# Fitting a helical minibinder to a DUF1934 protein

How can a helical binder cover a patch of strands and loops where greasy side chains lie among charged and polar ones? Burying nonpolar surface is usually favorable, but a polar group stripped of water needs a new partner. Here a 78-residue minibinder faces that problem on a DUF1934 domain-containing protein from an unclassified Ligilactobacillus.

Target sequence: MAERGIPVNIHIETRHWQDGERDDLTQDVTGHYVQMGDTLYLRYDEQLDNQPPAVVTMRIKADGTVRLSRNHEELQMKLFFAANQRVEATYRTPYGLIPIDTETTNLNVAVNRTPLMGTVAIDYRLYTDGQPLGKYQIRLHFNA

Starting binder: MEEARKRREAESGFREALEAIVKLAEEARESGDGRSISELIKELRKELRKIMSPREFFIFDAELAIIFLALLRRFKSQ

Co-folded model of the target and the binder:
């Protein structure tokens, strides 16, 4: 039987910068933590005002890389983070494929299993064809 | 009954945002290539802020920009 995961409280602060403007969002949600071998999974719903929630999965691998997916109806975003690296990916959209570079400028993960709690900090930038899309910051804390 | 109506209204607003992305991409194609990618994304974000709540816009900003760029790329190849 597949493991359903451990319920956790999750506090998420996100920031983005565009053209000198900064916007912030803070979220407090409940989600689930799953450990599968050397890979950690956090799964939670992002609350929206007048939309069904977006489902987020954060996968943290033993090699220090992090994969973030966000699914909402037909929208699916997948980001790859690798410390101090700029990683090129191709994104499938309803309208075609587009190359996106993810530049990770800060990546720190700390997880304690007893008691179960942890933090994730990610600073990154997105580019397409050399053009910046934005600068972003994620600060996440969780505990059982 | 009220929950179903609220859900349909939310879906309509989000559909409206996706329709605006397509319309803006088509307008950029028809008007030529005078604007930079940065300027087009700025215009997109301005239009989306009129249609989406601040929270929804914040959450989907990058995803919608990526979809918009995919459309622009598709239209230029035609």
């Amino acid at each position: 039987m597949a493991e359903r995961g451990i319920p956790v409280n999750i506090h998420i602060e996100t920031r983005h910068w565009q053209d000198g403007e900064r916007d912030d969002l803070t979220q407090d949600v409940t989600g689930h933590y799953v450990q599968m071998g050397d890979t950690l999974y956090l799964r939670y719903d992002e609350q929206l005002d007048n939309q069904p929630p977006a489902v987020v999965t954060m996968r943290i691998k033993a090699d220090g890389t992090v994969r973030l997916s966000r699914n909402h109806e037909e929208l699916q975003m997948k980001l790859f983070f690798a410390a101090n690296q700029r990683v090129e990916a191709t994104y499938r959209t309803p309208y075609g494929l587009i190359p996106i570079d993810t530049e990770t400028t800060n990546l720190n993960v700390a997880v304690n299993r007893t008691p179960l709690m942890g933090t994730v900090a990610i600073d990154y930038r997105l580019y397409t064809d050399g053009q910046p899309l934005g600068k972003y910051q994620i600060r996440l804390h969780f505990n059982a | 009954m009220e929950e179903a109506r609220k859900r349909r209204e939310a879906e309509s607003g989000f559909r409206e945002a996706l329709e605006a992305i397509v319309k803006l991409a088509e307008e950029a194609r028809e008007s030529g290539d005078g604007r930079s990618i940065s300027e087009l994304i700025k215009e997109l974000r301005k239009e989306l802020r009129k249609i989406m709540s601040p929270r929804e816009f914040f959450i989907f900003d990058a995803e919608l920009a990526i979809i918009f760029l995919a459309l622009l790329r598709r239209f230029k190849s035609q």

All structures and effects below are computed from models of the interface, not measured. Helix 4 of the binder supplies most of the starting contacts, helped by helices 2 and 3. Mutations always refer to the binder, and each design is built on, and compared with, the best design so far.

## 1. E56Q

E56Q leaves predicted binding about the same. In helix 4, the glutamate only grazes the target's L48, D49 and Q51, whereas the neutral glutamine hydrogen-bonds to the backbone of D49. The new bond brings no clear benefit, and E56 stays.

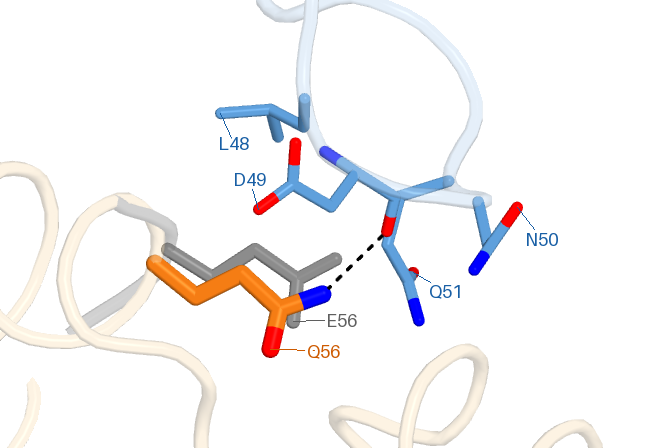
Close-up of E56Q, with the old side chain gray, the new one orange, and target residues L48, D49, N50 and Q51 blue. In every panel, a dashed line is a polar contact in that particular model; the text counts only contacts that most of the models share.

## 2. K42Y/L64P

K42Y/L64P is predicted to destabilize the complex. The tyrosine in helix 3 rests against the target's D19, which lysine hardly reaches. Position 64 makes no lasting target contact either way, but proline lacks a backbone NH and may disturb helix 4. Neither mutation is kept.

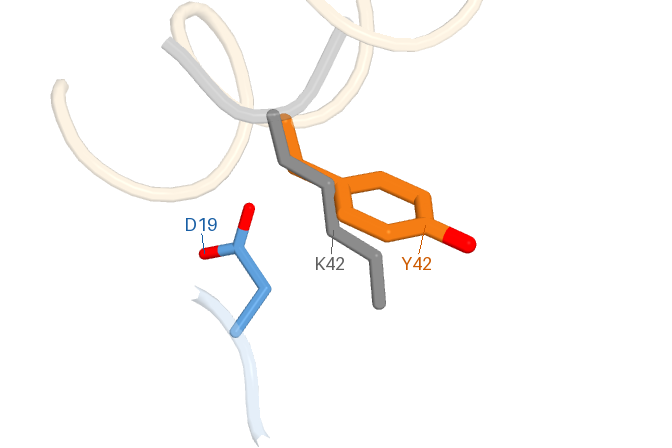
K42Y beside target residue D19.

## 3. S53N/F58Y/I59L/L69N

S53N/F58Y/I59L/L69N is predicted to weaken binding greatly, and the design is dropped. Beforehand, the loop residue S53 hydrogen-bonds to the target's D49, while F58, I59 and L69 cover target residues including H16, L25 and L133. The mutant cannot be placed reliably, so its contacts are unknown and no single culprit emerges.

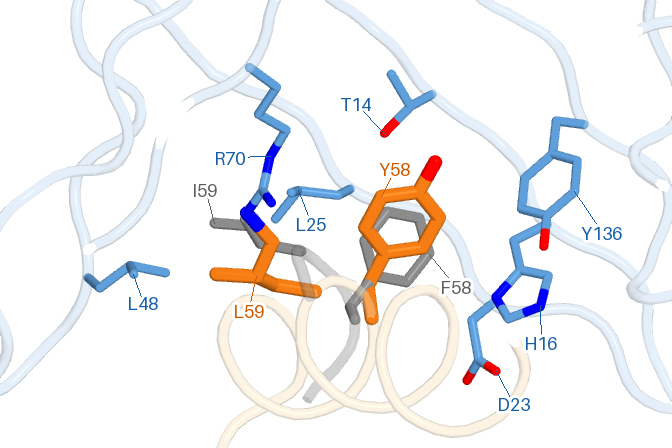
F58Y and I59L among target residues including H16, L25, L48 and R70.

## 4. I37L/F60I/L71I/R74E

A large predicted destabilization follows I37L/F60I/L71I/R74E, which is also discarded. The nonpolar replacements keep their target neighbors: Q131 for position 37, L48 and H72 for 60, and Y95 for 71. Position 74 reverses its charge but stays marginal. Elsewhere, binder R49 loses its salt bridge to target D23, and binder R55 its hydrogen bond to target Q27, which may contribute.

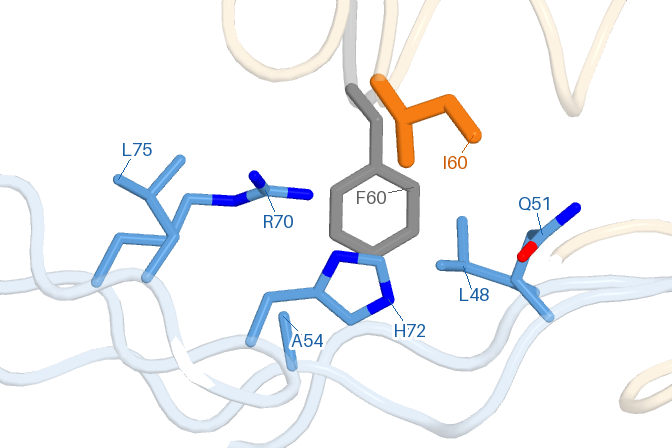
F60I with target residues including L48, Q51, H72 and L75.

## 5. F14A/R45W/A62K/L71M

F14A/R45W/A62K/L71M is predicted to weaken binding severely and is not kept. It removes a ring lying against the target's H72 and L75, replaces an arginine bonded to the backbone of target L133, and puts a charge where alanine meets target Y136. Any of these could be costly, but the model finds no trustworthy binding arrangement to examine.

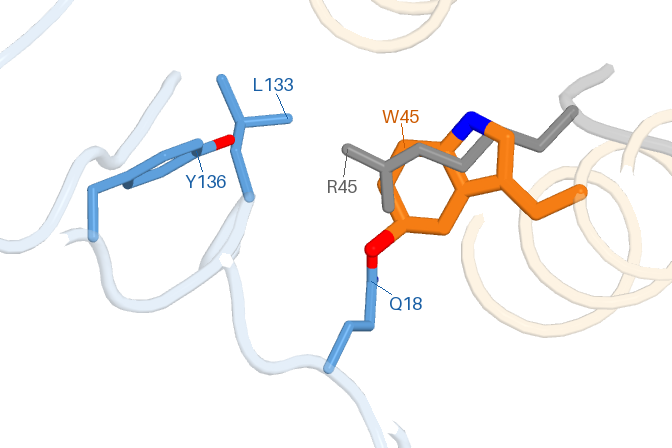
R45W near target residues Q18, L133 and Y136.

## 6. A62F

With A62F, predicted stability is essentially unchanged. Alanine in helix 4 touches the target's Y136, while phenylalanine reaches a hydrophobic cluster of M77, L79, Y91, I100 and L126. A ring evidently fits in the model, though the contacts do not explain why it earns nothing. Alanine remains.

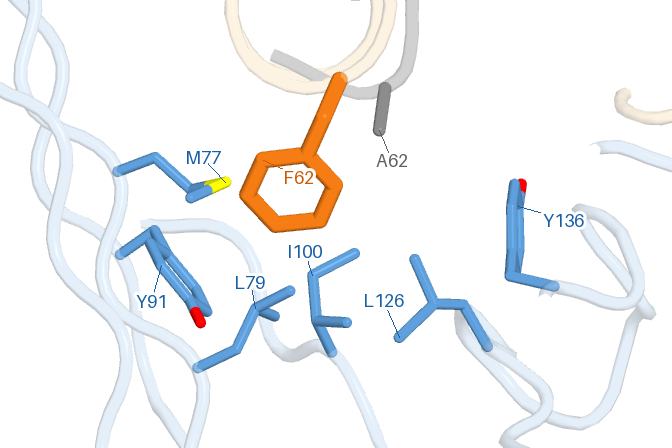
A62F with target residues M77, L79, Y91, I100, L126 and Y136.

## 7. R55N

R55N is predicted to destabilize the complex sharply. Arginine, early in helix 4, hydrogen-bonds to the target's Q27 and the backbone of Q47. Asparagine merely brushes the target's L25 and D49. It is polar too, but probably too short to reach arginine's partners, so R55 stays.

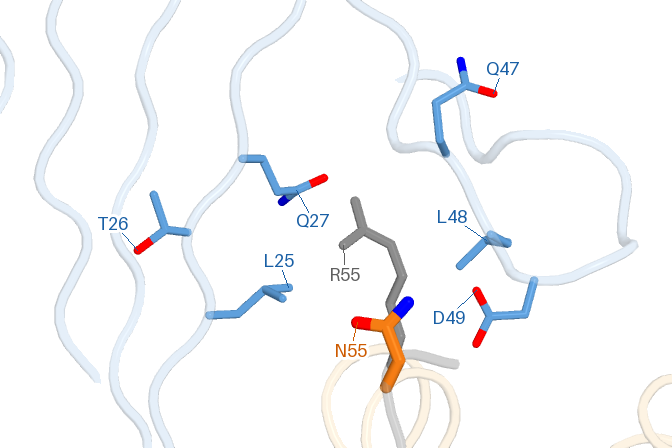
R55N with target residues including L25, Q27, Q47 and D49.

## 8. A62Y

A62Y is predicted to weaken binding and is set aside. Tyrosine adds the target's M77 and L126 to alanine's contact with Y136. Since phenylalanine is tolerated here, size alone is an unlikely cause. More plausibly, the ring carries its hydroxyl into greasy surroundings without a partner.

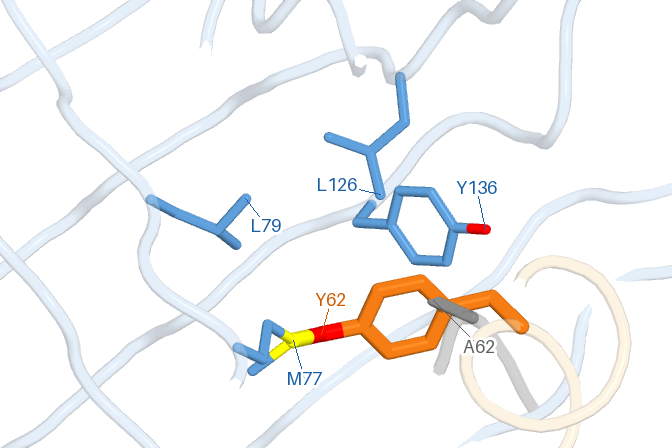
A62Y with target residues M77, L79, L126 and Y136.

## 9. F14T/A62T

F14T/A62T is predicted to stabilize the complex and becomes the best design so far. In helix 2, threonine retains phenylalanine's contacts with the target's H72 and L75, and binder L18 now meets target E74 and L75. T62 hydrogen-bonds to the target's Q18 and Y136, so this short side chain does find partners for its hydroxyl. The credit belongs to the pair, as neither mutation appears alone.

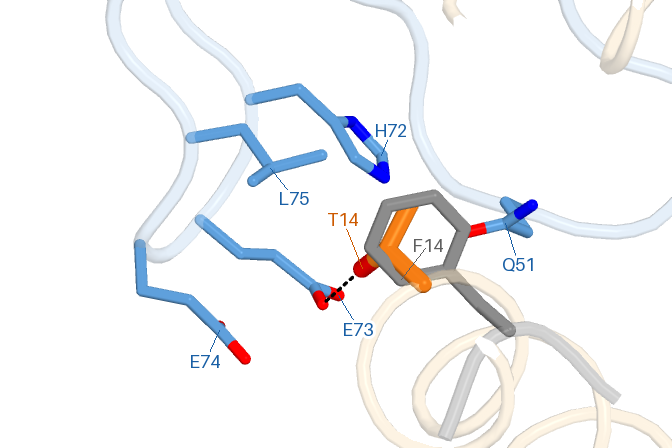
F14T with target residues including Q51, H72 and L75.

## 10. E63A/R74M

E63A/R74M makes little difference to predicted binding and is not adopted. E63 now lies against the target's L75 and M77 and hydrogen-bonds to Y91 and the Q76 backbone; alanine gives up nearly all of this. Methionine trades arginine's bond to the backbone of target Y95 for packing against that residue. Either these bonds are worth little or the changes offset each other.

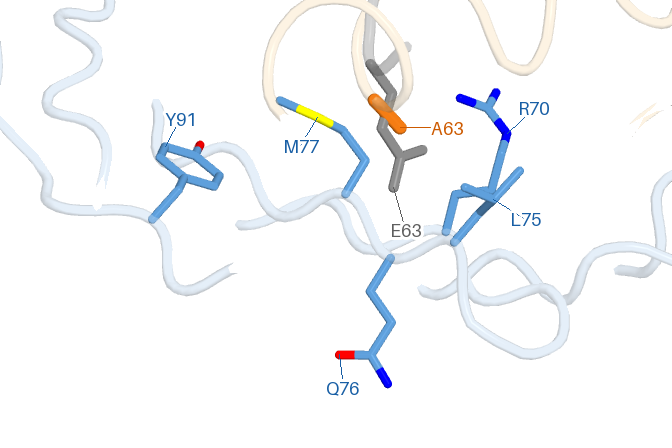
E63A with target residues R70, L75, Q76, M77 and Y91.

## 11. R15I

R15I is predicted to destabilize the complex and is rejected. Neither side chain at this helix 2 position engages the target consistently, yet nearby binder L18 loses contact with target E74 and L75. The effect may be indirect, since β-branched isoleucine could shift the helix.

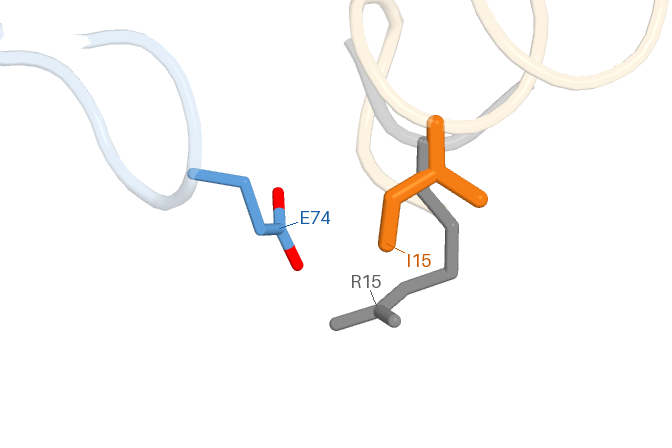
R15I and target residue E74.

## 12. F58V

F58V is predicted to strengthen binding and is carried forward. Valine keeps the ring's contacts with the target's T14, H16, D23 and L25, dropping D24. Meanwhile, binder R45 gains hydrogen bonds to target Q18 and the L133 backbone, although some polar contacts elsewhere disappear. A smaller side chain may let helix 4 sit better on these partly polar strands.

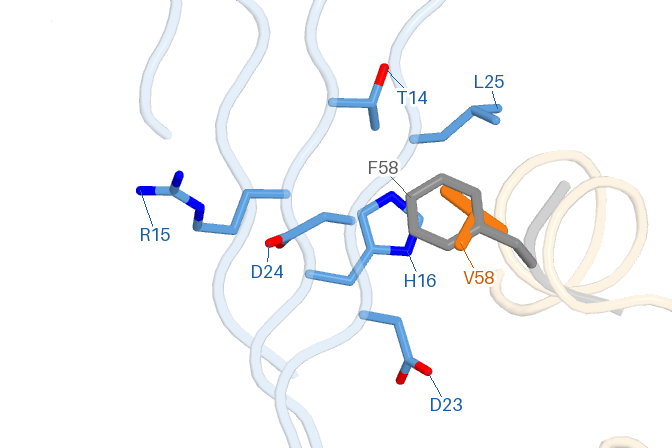
F58V with target residues including T14, H16, D23 and L25.

## 13. G13A/R15Q/I37P/E63Q

Together, G13A/R15Q/I37P/E63Q are predicted to stabilize the complex, giving a new best design so far. Positions 13 and 15 remain peripheral, though alanine generally suits a helix better than glycine. Proline gives up isoleucine's contact with target Q131. Q63 loses the bond to the target's Q76 backbone but still covers L75 and M77, where a neutral amide may be cheaper to bury than a carboxylate. Individual contributions cannot be separated.

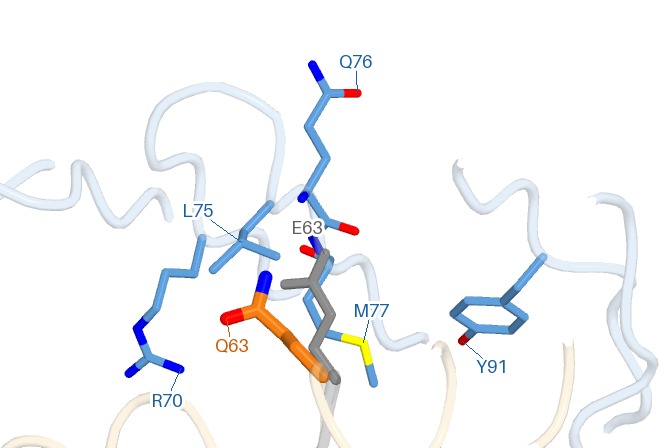
E63Q with target residues including L75, Q76 and M77.

## 14. D61F

D61F is predicted to weaken binding. Aspartate in helix 4 hydrogen-bonds to the target's H16 and Q18, while phenylalanine only leans against Q18. The ring probably leaves these polar groups less well satisfied, and D61 is retained.

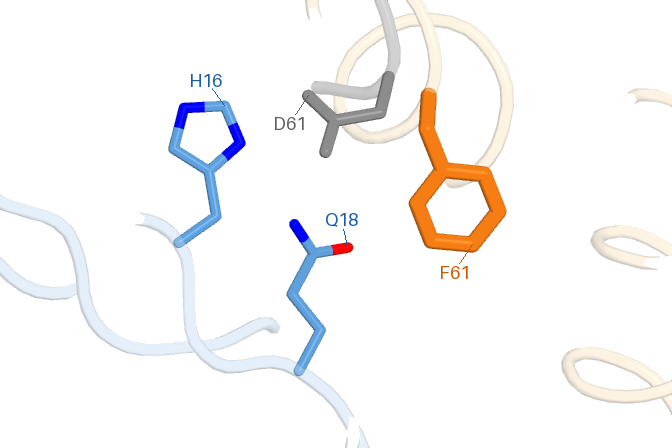
D61F facing target residues H16 and Q18.

## 15. R55V

The complex is predicted to be less stable with R55V, so arginine stays. Valine preserves contact with the target's L25 but cannot hydrogen-bond to Q27 or the Q47 backbone. Along with R55N, this suggests that the position needs both reach and a hydrogen-bond donor.

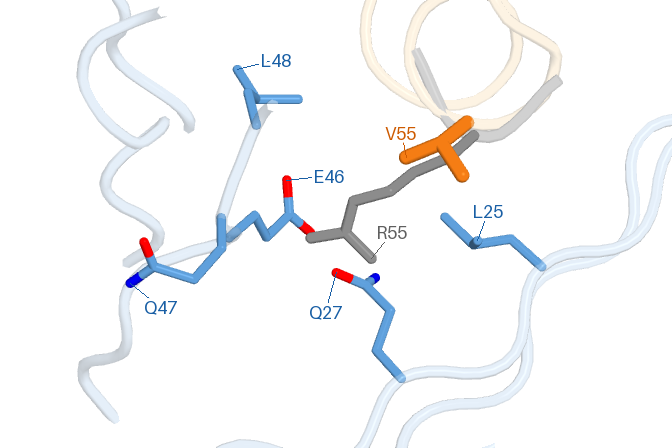
R55V with target residues including L25, Q27 and Q47.

## 16. E9D/R49K/R55K/D61F

E9D/R49K/R55K/D61F is predicted to weaken binding and is left behind. Loop position 9 stays clear of the target, and K49 loses arginine's salt bridges to target E21 and D23. K55 still bonds to the target's Q47 backbone but only touches Q27. Because D61F again removes its hydrogen bonds and is unfavorable alone, the lysines cannot be assigned the blame.

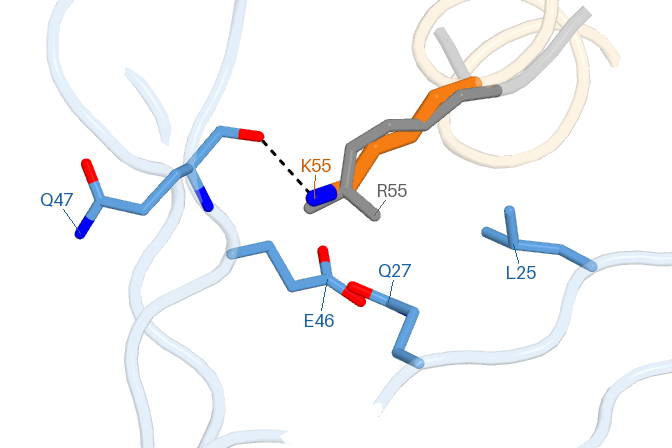
R55K with target residues L25, Q27, E46 and Q47.

## 17. I59L

I59L has no clear effect on predicted binding, and isoleucine is kept. Leucine maintains contact with the target's L25 and E46 but loses R70, including a hydrogen bond made through the binder's backbone. Either isomer seems able to cover this spot.

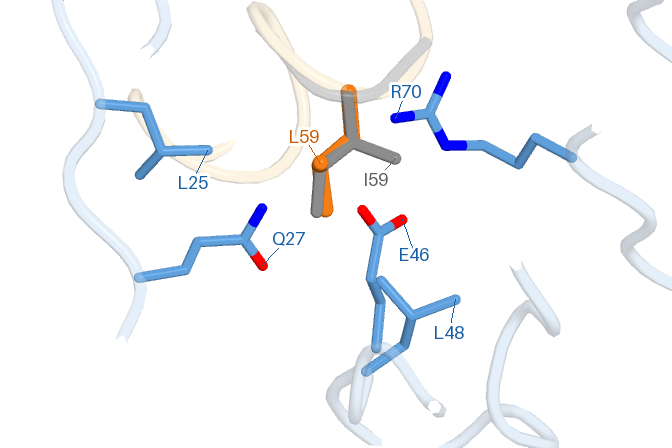
I59L with target residues including L25, E46 and R70.

## What this target wants from a binder

The best design overall is design 13, which carries G13A/F14T/R15Q/I37P/F58V/A62T/E63Q. It is predicted to bind far more strongly than the starting binder, with a confidently modelled interface.

Final binder: MEEARKRREAESATQEALEAIVKLAEEARESGDGRSPSELIKELRKELRKIMSPREFVIFDTQLAIIFLALLRRFKSQ

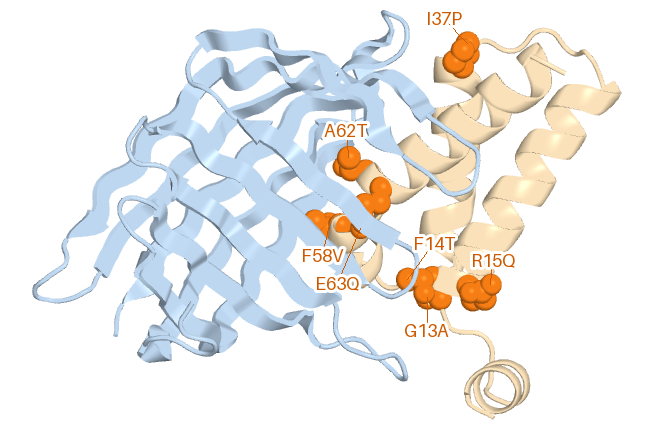
The final complex, with the target pale blue, the binder pale orange, and side chains that differ from the start as orange spheres.

The predictions favor a helix 4 that combines well-placed polar groups with modest hydrophobic bulk. Single mutations support arginine at 55, reaching the target's Q27 and Q47 backbone; aspartate at 61, pairing with H16 and Q18; and valine over phenylalanine at 58. Position 59 accepts isoleucine or leucine. T14, T62 and Q63 in the binder have support only in combination.

Other contacts are modelled but not tested individually. Binder F60, I66, I67, A70 and L71 cover the target's nonpolar surface around L75, M77, Y95 and I98. Binder R45, R49 and R73 pair with the target's acidic D19, E21, D23 and D129.

The predictions argue against short side chains at 55, phenylalanine at 61, tyrosine at 62 and isoleucine at 15, and they give reason for caution with proline inside helix 4. On this surface, they tend to reward preserving polar partnerships more than adding large rings.